Swaps in an antibody Fv against a Listeria Spo0E-like protein

The target was a Spo0E-like sporulation regulatory protein from Listeria, possibly a single domain of it. The site lay in its N-terminal half, on a mostly helical surface bordered by loop residues.

Target sequence: MISERQKLLNSIYQQLATVRTHSERYAENVSEKMLNASNKELELILGDVISYQLDYERKMENHPPRRRGDYDYR

Starting antibody Fv: VH: EVQLVESGGGLVQPGGSLRLSCATSGYISSWDPLHWMRQAPGKGLEWVAGILRLIALTSYADSVKGRFTISVDKSKNTLYLQMNSLRAEDTAVYYCARNRFGKGRNGPIGPDVWGQGTLVTVSS VL: DIQMTQSPSSLSASVGDRVTITCRASQDLSGNLNWYQQKPGKAPKLLIYYASTLQSGVPSRFSGSGSGTDYTLTISSLQPEDFATYYCQQLFLVILTFGAGTKVEIK

Co-folded model of the target and the binder:
């Protein structure tokens, strides 16, 4: 059984799993804000995390990231 | 190395309550889901409940919703399953399991570390 | 809710045989499908995740394939230690669904 809240939490969690590979502290801070957050607050958090990742990607166009596997070997 | 050990199983009457514990040794990230599964004698595997500590998310199989509660004791690295209003069909071996990210993946892969199981018998 | 249909429910095979087990989901899983092996009295062991990725320490005779709603576990040359029950399993976040299982027995 998948509620709308669970879908929203899953979307944020998947975004954070990507963001975590380069910005672990930010991802942890976001996860703390999700505790006891309303659905409205979670929608805002999702938007913020998406924007954060887009800003990171724009920044990395000038500083190419390390190979994909760095996170897996940590 | 992660190891999981279930305890708290036993014989209980219908309508009774029982609390299962899953002691963890080794590090388990708050990003990793934890689960309870069960297996009735001679039957297949059934998922019972899951928890993602990172965001305090819990979910339950319909068959146990409202009767069972999954929780974690942050200070003891212990996963729990509180089982209330037990029925004969809850008779099973109960397993706890850790679910972690796969190499090169941005999400959990599924339960990869399981405990040995603890038997719960609900009998009138 | 996702339903998983696993086929066959049991099969008999000899050492050296190629064994194929199938799993069909009621919805597109987008590759989020695992395979487990379970021997009597033991906890299940993860064999394959994300449809085709072999878990560390699992012999290469095991392989997985499929996409969408249809998935297959193949054992290329059955060994004595492979007689067990096999389960497919679907994952969405913290929610899991298992197939009913396939018992592989010695012929």
């Amino acid at each position: 059984m998948i509620s709308e809240r669970q879908k929203l939490l899953n979307s944020i969690y998947q975004q954070l799993a990507t963001v975590r590979t380069h910005s672990e502290r930010y991802a942890e801070n976001v996860s703390e804000k999700m505790l006891n957050a309303s659905n409205k607050e979670l929608e805002l958090i999702l938007g913020d995390v998406i924007s954060y990742q887009l800003d990171y990607e724009r920044k990395m166009e000038n500083h190419p990231p390390r190979r994909r596997g760095d996170y897996d070997y940590r | 190395e992660v190891q999981l050990v279930e305890s708290g199983g036993g014989l209980v009457q219908p309508g009774g309550s029982l609390r299962l514990s899953c002691a963890t040794s080794g590090y388990i990230s708050s990003w990793d889901p934890l689960h309870w599964m069960r297996q009735a004698p001679g039957k297949g595997l059934e998922w019972v409940a899951g928890i993602l500590r990172l965001i305090a998310l819990t979910s339950y199989a319909d068959s146990v919703k409202g009767r069972f509660t999954i929780s974690v004791d942050k200070s003891k690295n212990t996963l729990y399953l509180q089982m209330n209003s037990l029925r004969a069909e809850d008779t099973a071996v109960y397993y706890c399991a850790r679910n972690r990210f796969g190499k090169g993946r941005n999400g959990p892969i599924g339960p990869d570390v399981w405990g040995q199981g603890t038997l719960v018998t609900v009998s009138s | 809710d996702i339903q998983m249909t696993q086929s066959p429910s049991s099969l008999s095979a000899s050492v050296g045989d190629r064994v194929t087990i199938t799993c069909r989901a009621s919805q597109d899983l987008s590759g989020n499908l695992n395979w487990y092996q379970q021997k009597p009295g033991k906890a299940p062991k993860l064999l394959i995740y994300y449809a085709s990725t072999l878990q560390s320490g699992v012999p290469s005779r095991f392989s997985g394939s499929g996409s969408g709603t249809d998935y297959t576990l193949t054992i290329s040359s059955l060994q004595p230690e492979d007689f067990a029950t096999y389960y497919c399993q679907q994952l969405f976040l913290v929610i899991l669904t298992f197939g009913a299982g396939t018992k592989v027995e010695i012929k």

Heavy-chain residues carry the prefix H:, light-chain residues L:, and target residues no prefix. Numbering runs sequentially along each chain and follows no antibody scheme. All structures and outcomes here are predictions from a model, and none was checked by experiment.

In the starting complex, target Y13 was surrounded by H:W31 of CDR-H1, H:L52 and H:L54 of CDR-H2, H:F101 and H:P108 of CDR-H3, and L:L93 of CDR-L3. H:I55 lay against L9, S31 and M34, while L:F92 met I2 and N10. Each design was made from the best one so far, the incumbent, and compared with it.

1. H:I55→Q/H:A56→G, in CDR-H2, scored below the starting design. The glutamine hydrogen-bonded to Y13 and lay against M34 and L35, giving up the isoleucine's contacts with L9 and S31, and the glycine lost the alanine's faint contact with L35. The pose shifted, engaging CDR-H3 further with A17 and R20 but separating Y13 from H:P108 and breaking its hydrogen bond to the H:W31 backbone. The new polar contacts apparently did not repay these losses.

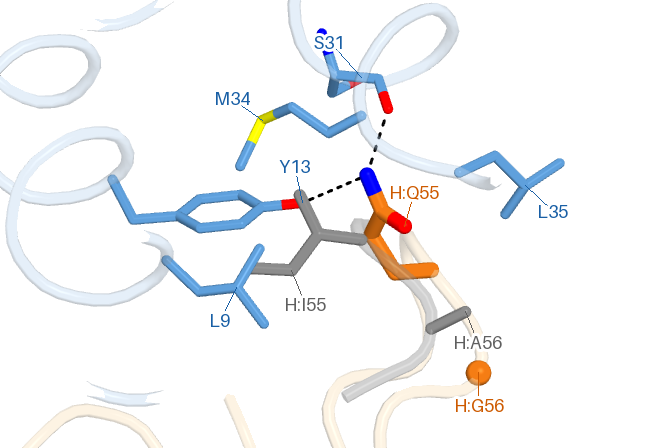
H:I55→Q/H:A56→G, with old side chains in gray, new ones in orange, and target L9, Y13, S31, M34 and L35 in blue. Only one of the repeated predictions is pictured each time, with dashes for its possible hydrogen bonds; the text counts only contacts that most of the models share.

2. With H:G104→S/H:N106→D, in CDR-H3, computed binding went down. The serine only grazed T21, and the aspartate lost the asparagine's light contacts with Q14, A17 and T18. The hydrogen bond from H:S59 to Q6 also disappeared. A charge without a partner can be costly near an interface, though neither swap was tried alone.

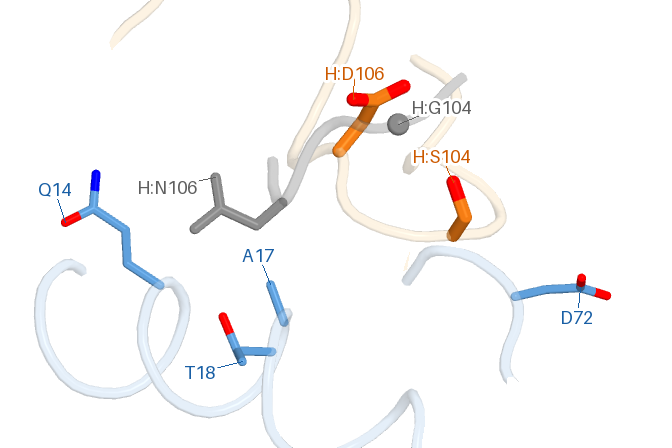
H:G104→S/H:N106→D with target Q14, A17, T18 and D72.

3. L:F92→M, in CDR-L3, scored about level with the starting design, which stayed the incumbent. Methionine covered I2 and N10 as phenylalanine had, suggesting that a flexible hydrophobic side chain could stand in for the ring.

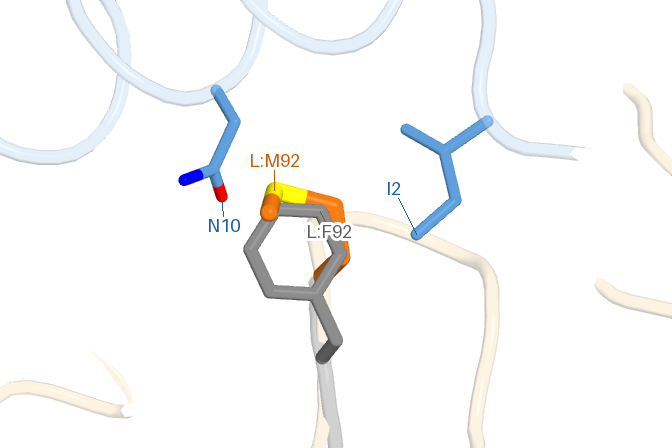
L:F92→M with target I2 and N10.

4. H:W31→Q/H:L54→V brought a large predicted loss. The tryptophan had spanned Y13, L16, R20 and A27, and the leucine had rested against Y13 and S31. No reliable pose emerged, so the new contacts were unknown. Both swaps removed nonpolar surface beside Y13, a plausible cause.

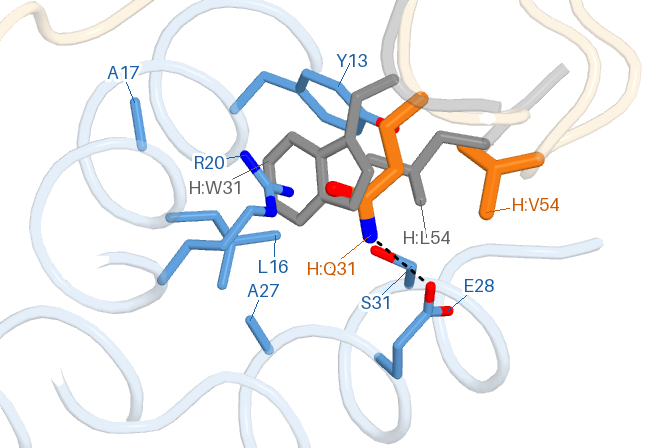
H:W31→Q/H:L54→V with target residues including Y13, L16, R20, A27 and S31.

5. L:L33→V/L:L96→A, in CDR-L1 and CDR-L3, was favored by the calculation and became the incumbent. Neither position held a steady contact with the target before or after. The pose shifted, however: H:W31 reached E28 and H:F101 reached L16 and R20, while H:I55 left S31 and H:S59 lost its bond to Q6. The smaller side chains may have acted indirectly, by letting the binding loops settle differently.

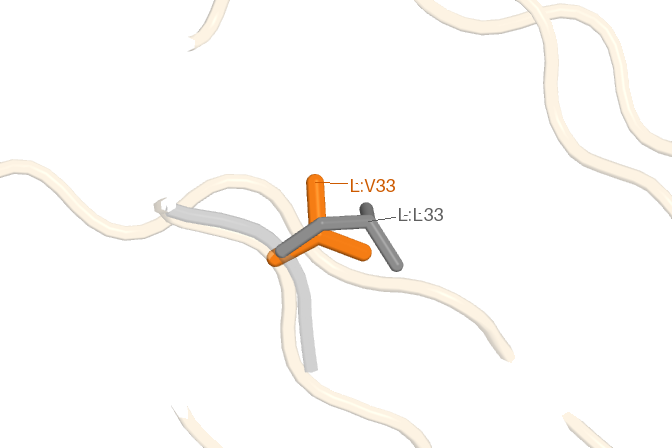
L:L33→V, with the old binder laid onto the new pose and no target residue near enough to draw.

6. Computed binding went up with H:G107→M, in CDR-H3, and the swap was carried forward. Glycine had only brushed A17, whereas methionine rested against it, although H:I55 lost contact with L9. Alanine's small side chain leaves room on a helix surface, and the methionine probably helped by covering that nonpolar spot.

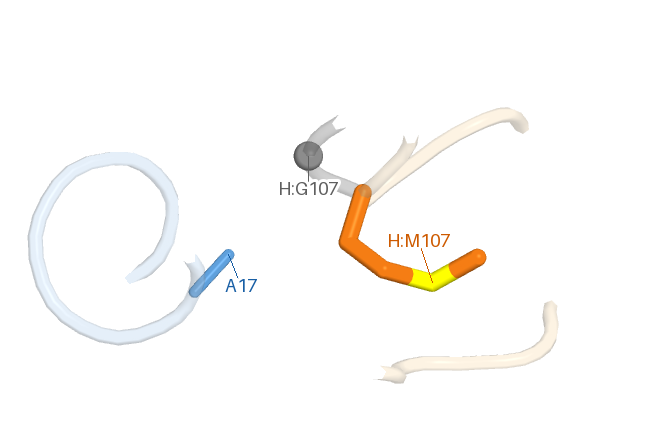
H:G107→M with target A17.

7. H:I55→L left computed binding about unchanged and was not kept. In the incumbent, the isoleucine lay against M34 and, once again, S31. Leucine preserved those contacts and added Y13. The position seemed to accept either branching pattern in an aliphatic side chain of this size.

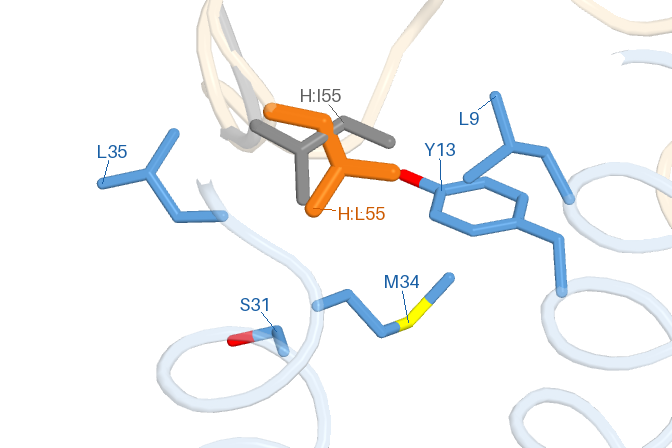
H:I55→L with target L9, Y13, S31, M34 and L35.

8. H:I55→A/L:L91→V was far inferior by the score. Alanine gave up S31 and M34 and merely skimmed L35. In CDR-L3, the valine lost the leucine's marginal contact with N10. Elsewhere, H:K103 left R20 and L:N32 lost its hydrogen bond to N10. Uncovering the hydrophobic M34 was a likely cost, but the light-chain swap may have contributed too.

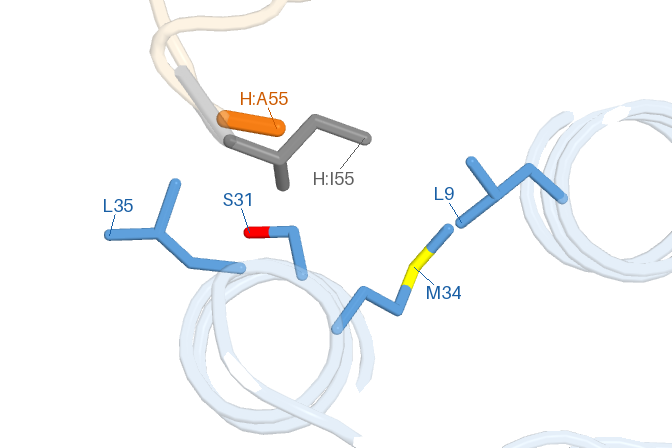
H:I55→A with target L9, S31, M34 and L35.

9. H:F101→Q/H:G102→R scored on a par with the incumbent, which was retained. The phenylalanine's contacts with Y13, L16, A17 and R20 dwindled to a glancing one between glutamine and R20. The arginine found no steady partner where glycine had grazed A17 and R20. New contacts from H:P33 to Y13 and from H:I55 to L9 may have compensated. A residue with broad contacts is not necessarily indispensable.

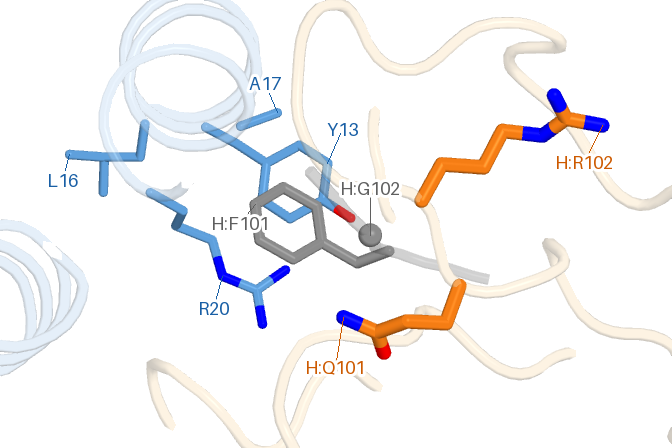
H:F101→Q/H:G102→R with target Y13, L16, A17 and R20.

10. H:W31→E sent computed binding far down. The tryptophan had stretched across Y13, L16, R20, A27 and E28, with its backbone hydrogen-bonded to Y13, and the variant could not be placed with confidence. Because this swap came alone, it tied the loss to H:31. Glutamate could in principle pair with R20, but it probably could not replace the indole's broad nonpolar face, a shortcoming shared by the glutamine of design 4.

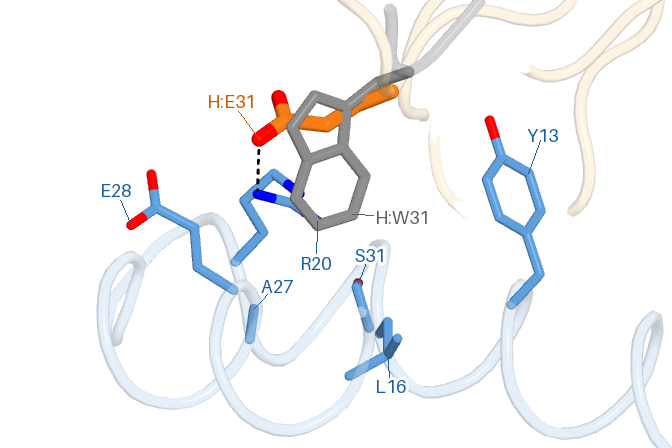
H:W31→E with target Y13, L16, R20, A27, E28 and S31.

11. H:R53→P/L:N32→P, in CDR-H2 and CDR-L1, scored above the incumbent and replaced it. H:53 had no lasting target contact in either form, and the proline at L:32 gave up hydrogen bonds to N10 and Q14. L:F92 gained Q6 and K7, and L:D1 bonded to the M1 backbone. Meanwhile H:W31 lost its packing against Y13, L:I2 left M1, and L:Q27 lost its bond to the I2 backbone. This mixed exchange did not clearly explain the gain. Proline restricts the backbone, so one or both loops may have been held in a more suitable shape.

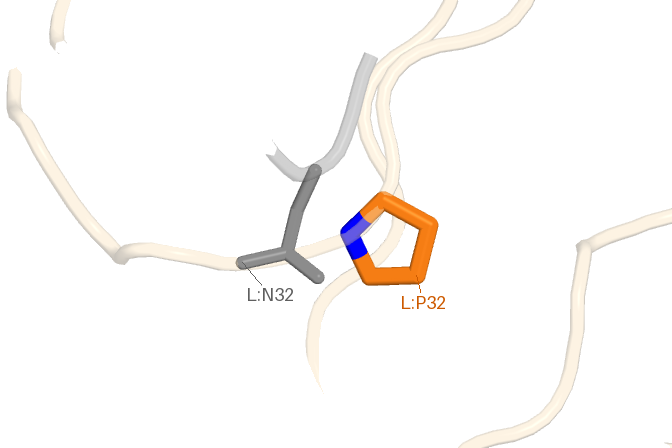
L:N32→P, with the old binder laid onto the new pose and no target residue within drawing range.

12. The calculation strongly disfavored H:L52→F/H:F101→N. The new ring at H:52 still met Y13, but the asparagine lost Y13 and kept only faint contact with A17 and R20. Y13 also lost H:L54 and its bond to the H:W31 backbone. Since design 9 had tolerated a polar residue at H:101, crowding by the larger H:52 was a reasonable suspect, though not an isolated cause.

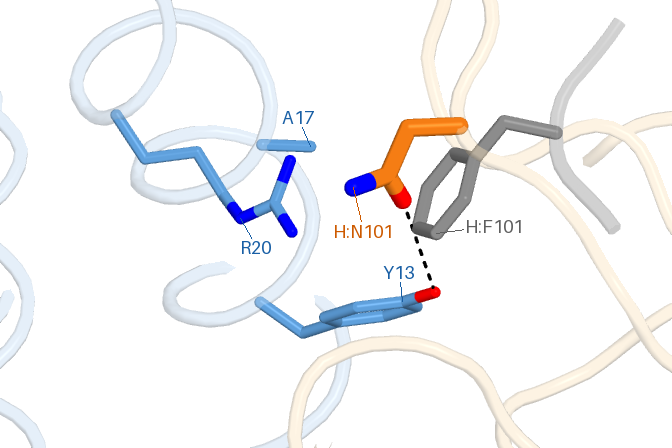
H:F101→N with target Y13, A17 and R20.

13. H:L52→F/L:L93→I scored far below the incumbent. H:L52 had contacted Y13, and L:L93 had lain along Q6, L9 and N10, but no trustworthy pose showed what replaced these contacts. Another large loss with phenylalanine at H:52 strengthened the suspicion of crowding, although isoleucine's branch near the backbone might also have fitted poorly at L:93.

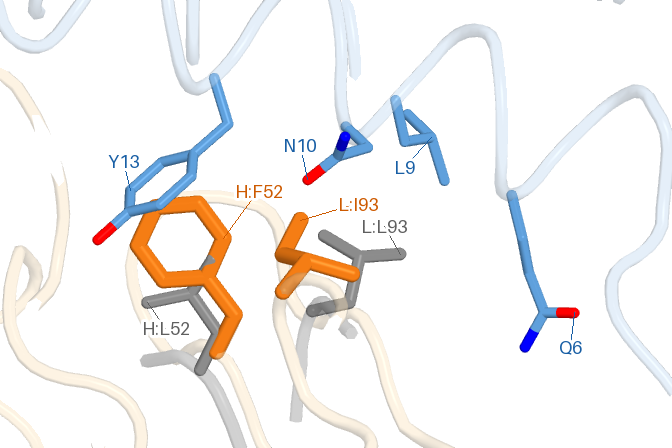
H:L52→F/L:L93→I with target Q6, L9, N10 and Y13.

14. For H:L54→H/H:I55→Y, the predicted loss was large. The original pair had together covered L9, Y13, S31 and M34, and the variant's placement was too uncertain to read. Rigid, more polar rings probably suited this patch less well than compact aliphatic side chains.

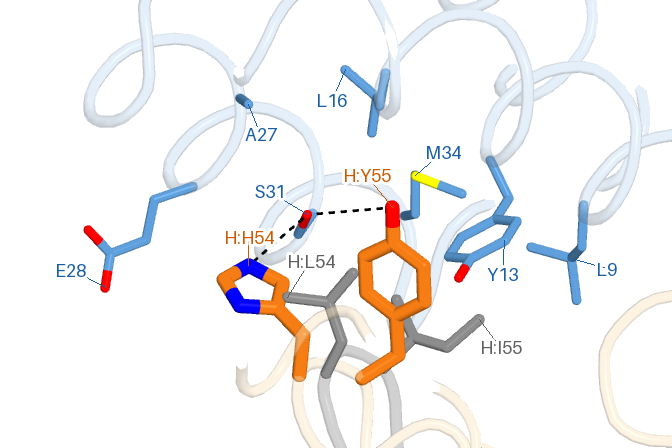
H:L54→H/H:I55→Y with target residues including L9, Y13, S31 and M34.

15. H:F101→W/L:L29→R was inferior by the score. Tryptophan kept Y13 and A17 but lost R20, while the arginine in CDR-L1 made fuller contact with I2 than leucine had. L:L93 traded Q6 for Y13, and L:D1 lost its bond to M1. The larger side chains may have disturbed the fit near the target's N-terminus, but their effects could not be separated.

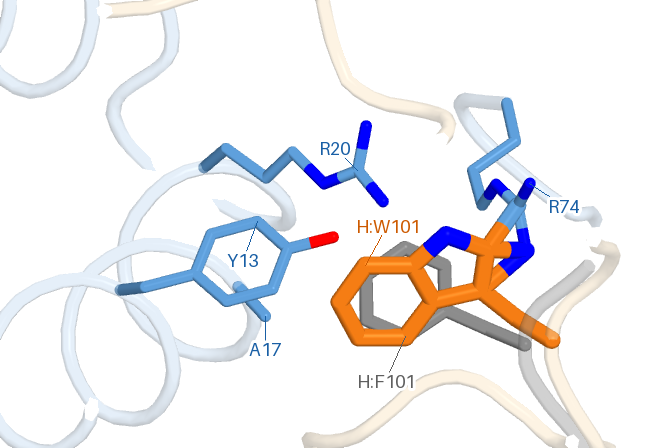
H:F101→W with target Y13, A17, R20 and R74.

16. Computed binding dropped steeply with H:W31→T/H:S59→Y. The tryptophan had covered L16, R20 and A27, whereas the CDR-H2 serine had scarcely reached Q6. The model found no dependable arrangement for the variant. Loss of the indole was the likelier cause, given design 10, though the bulky tyrosine may have added to it.

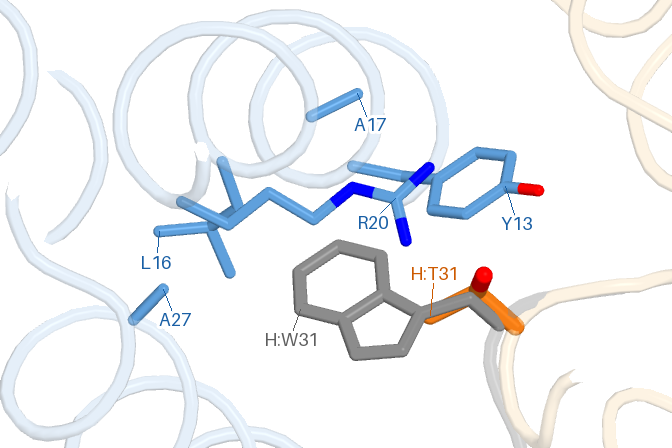
H:W31→T, laid onto the earlier design's pose, with target Y13, L16, A17, R20 and A27.

The best overall was design 11, which carried H:R53→P/H:G107→M/L:N32→P/L:L33→V/L:L96→A. It scored far above the starting design, and its interface was predicted with confidence.

Final sequence: VH: EVQLVESGGGLVQPGGSLRLSCATSGYISSWDPLHWMRQAPGKGLEWVAGILPLIALTSYADSVKGRFTISVDKSKNTLYLQMNSLRAEDTAVYYCARNRFGKGRNMPIGPDVWGQGTLVTVSS VL: DIQMTQSPSSLSASVGDRVTITCRASQDLSGPVNWYQQKPGKAPKLLIYYASTLQSGVPSRFSGSGSGTDYTLTISSLQPEDFATYYCQQLFLVIATFGAGTKVEIK

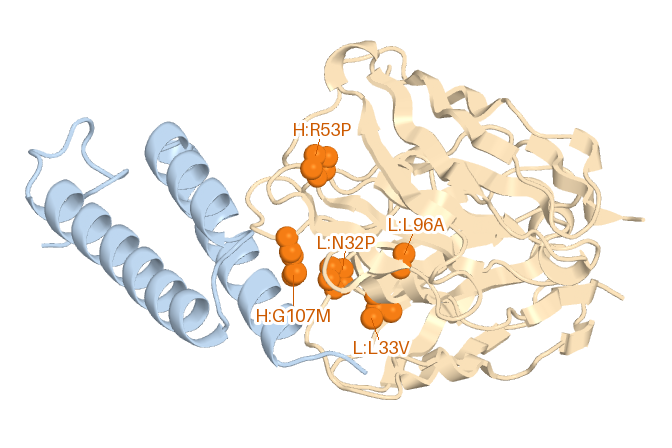
The whole final complex, with the target in pale blue, the binder in pale orange, and side chains that differ from the start as orange spheres.

Against this target, the predictions favor a hydrophobic surround for Y13, supplied by H:L52, H:L54, H:F101 and H:P108. The clearest preference is for tryptophan at H:31, bonding to Y13 through its backbone and covering L16, R20 and A27. At H:55, isoleucine or leucine suits the patch around S31 and M34. Methionine is favored over glycine at H:107, where it first met A17 and finally lay against Q14, as did H:N106. The light chain covers the N-terminal stretch with L:L93 and a sizeable hydrophobic residue at L:92, where methionine matched phenylalanine in the starting design. H:101 appears more tolerant than its contacts suggest.

Away from direct contact, the predictions favor the smaller pair at L:33 and L:96 and the proline pair at H:53 and L:32. They argue most firmly against replacing H:W31. On the less certain evidence of paired swaps, they also disfavor rings at H:52, H:54 and H:55, shrinking H:54 or H:55, and exchanging nonpolar coverage at H:55 for a hydrogen bond.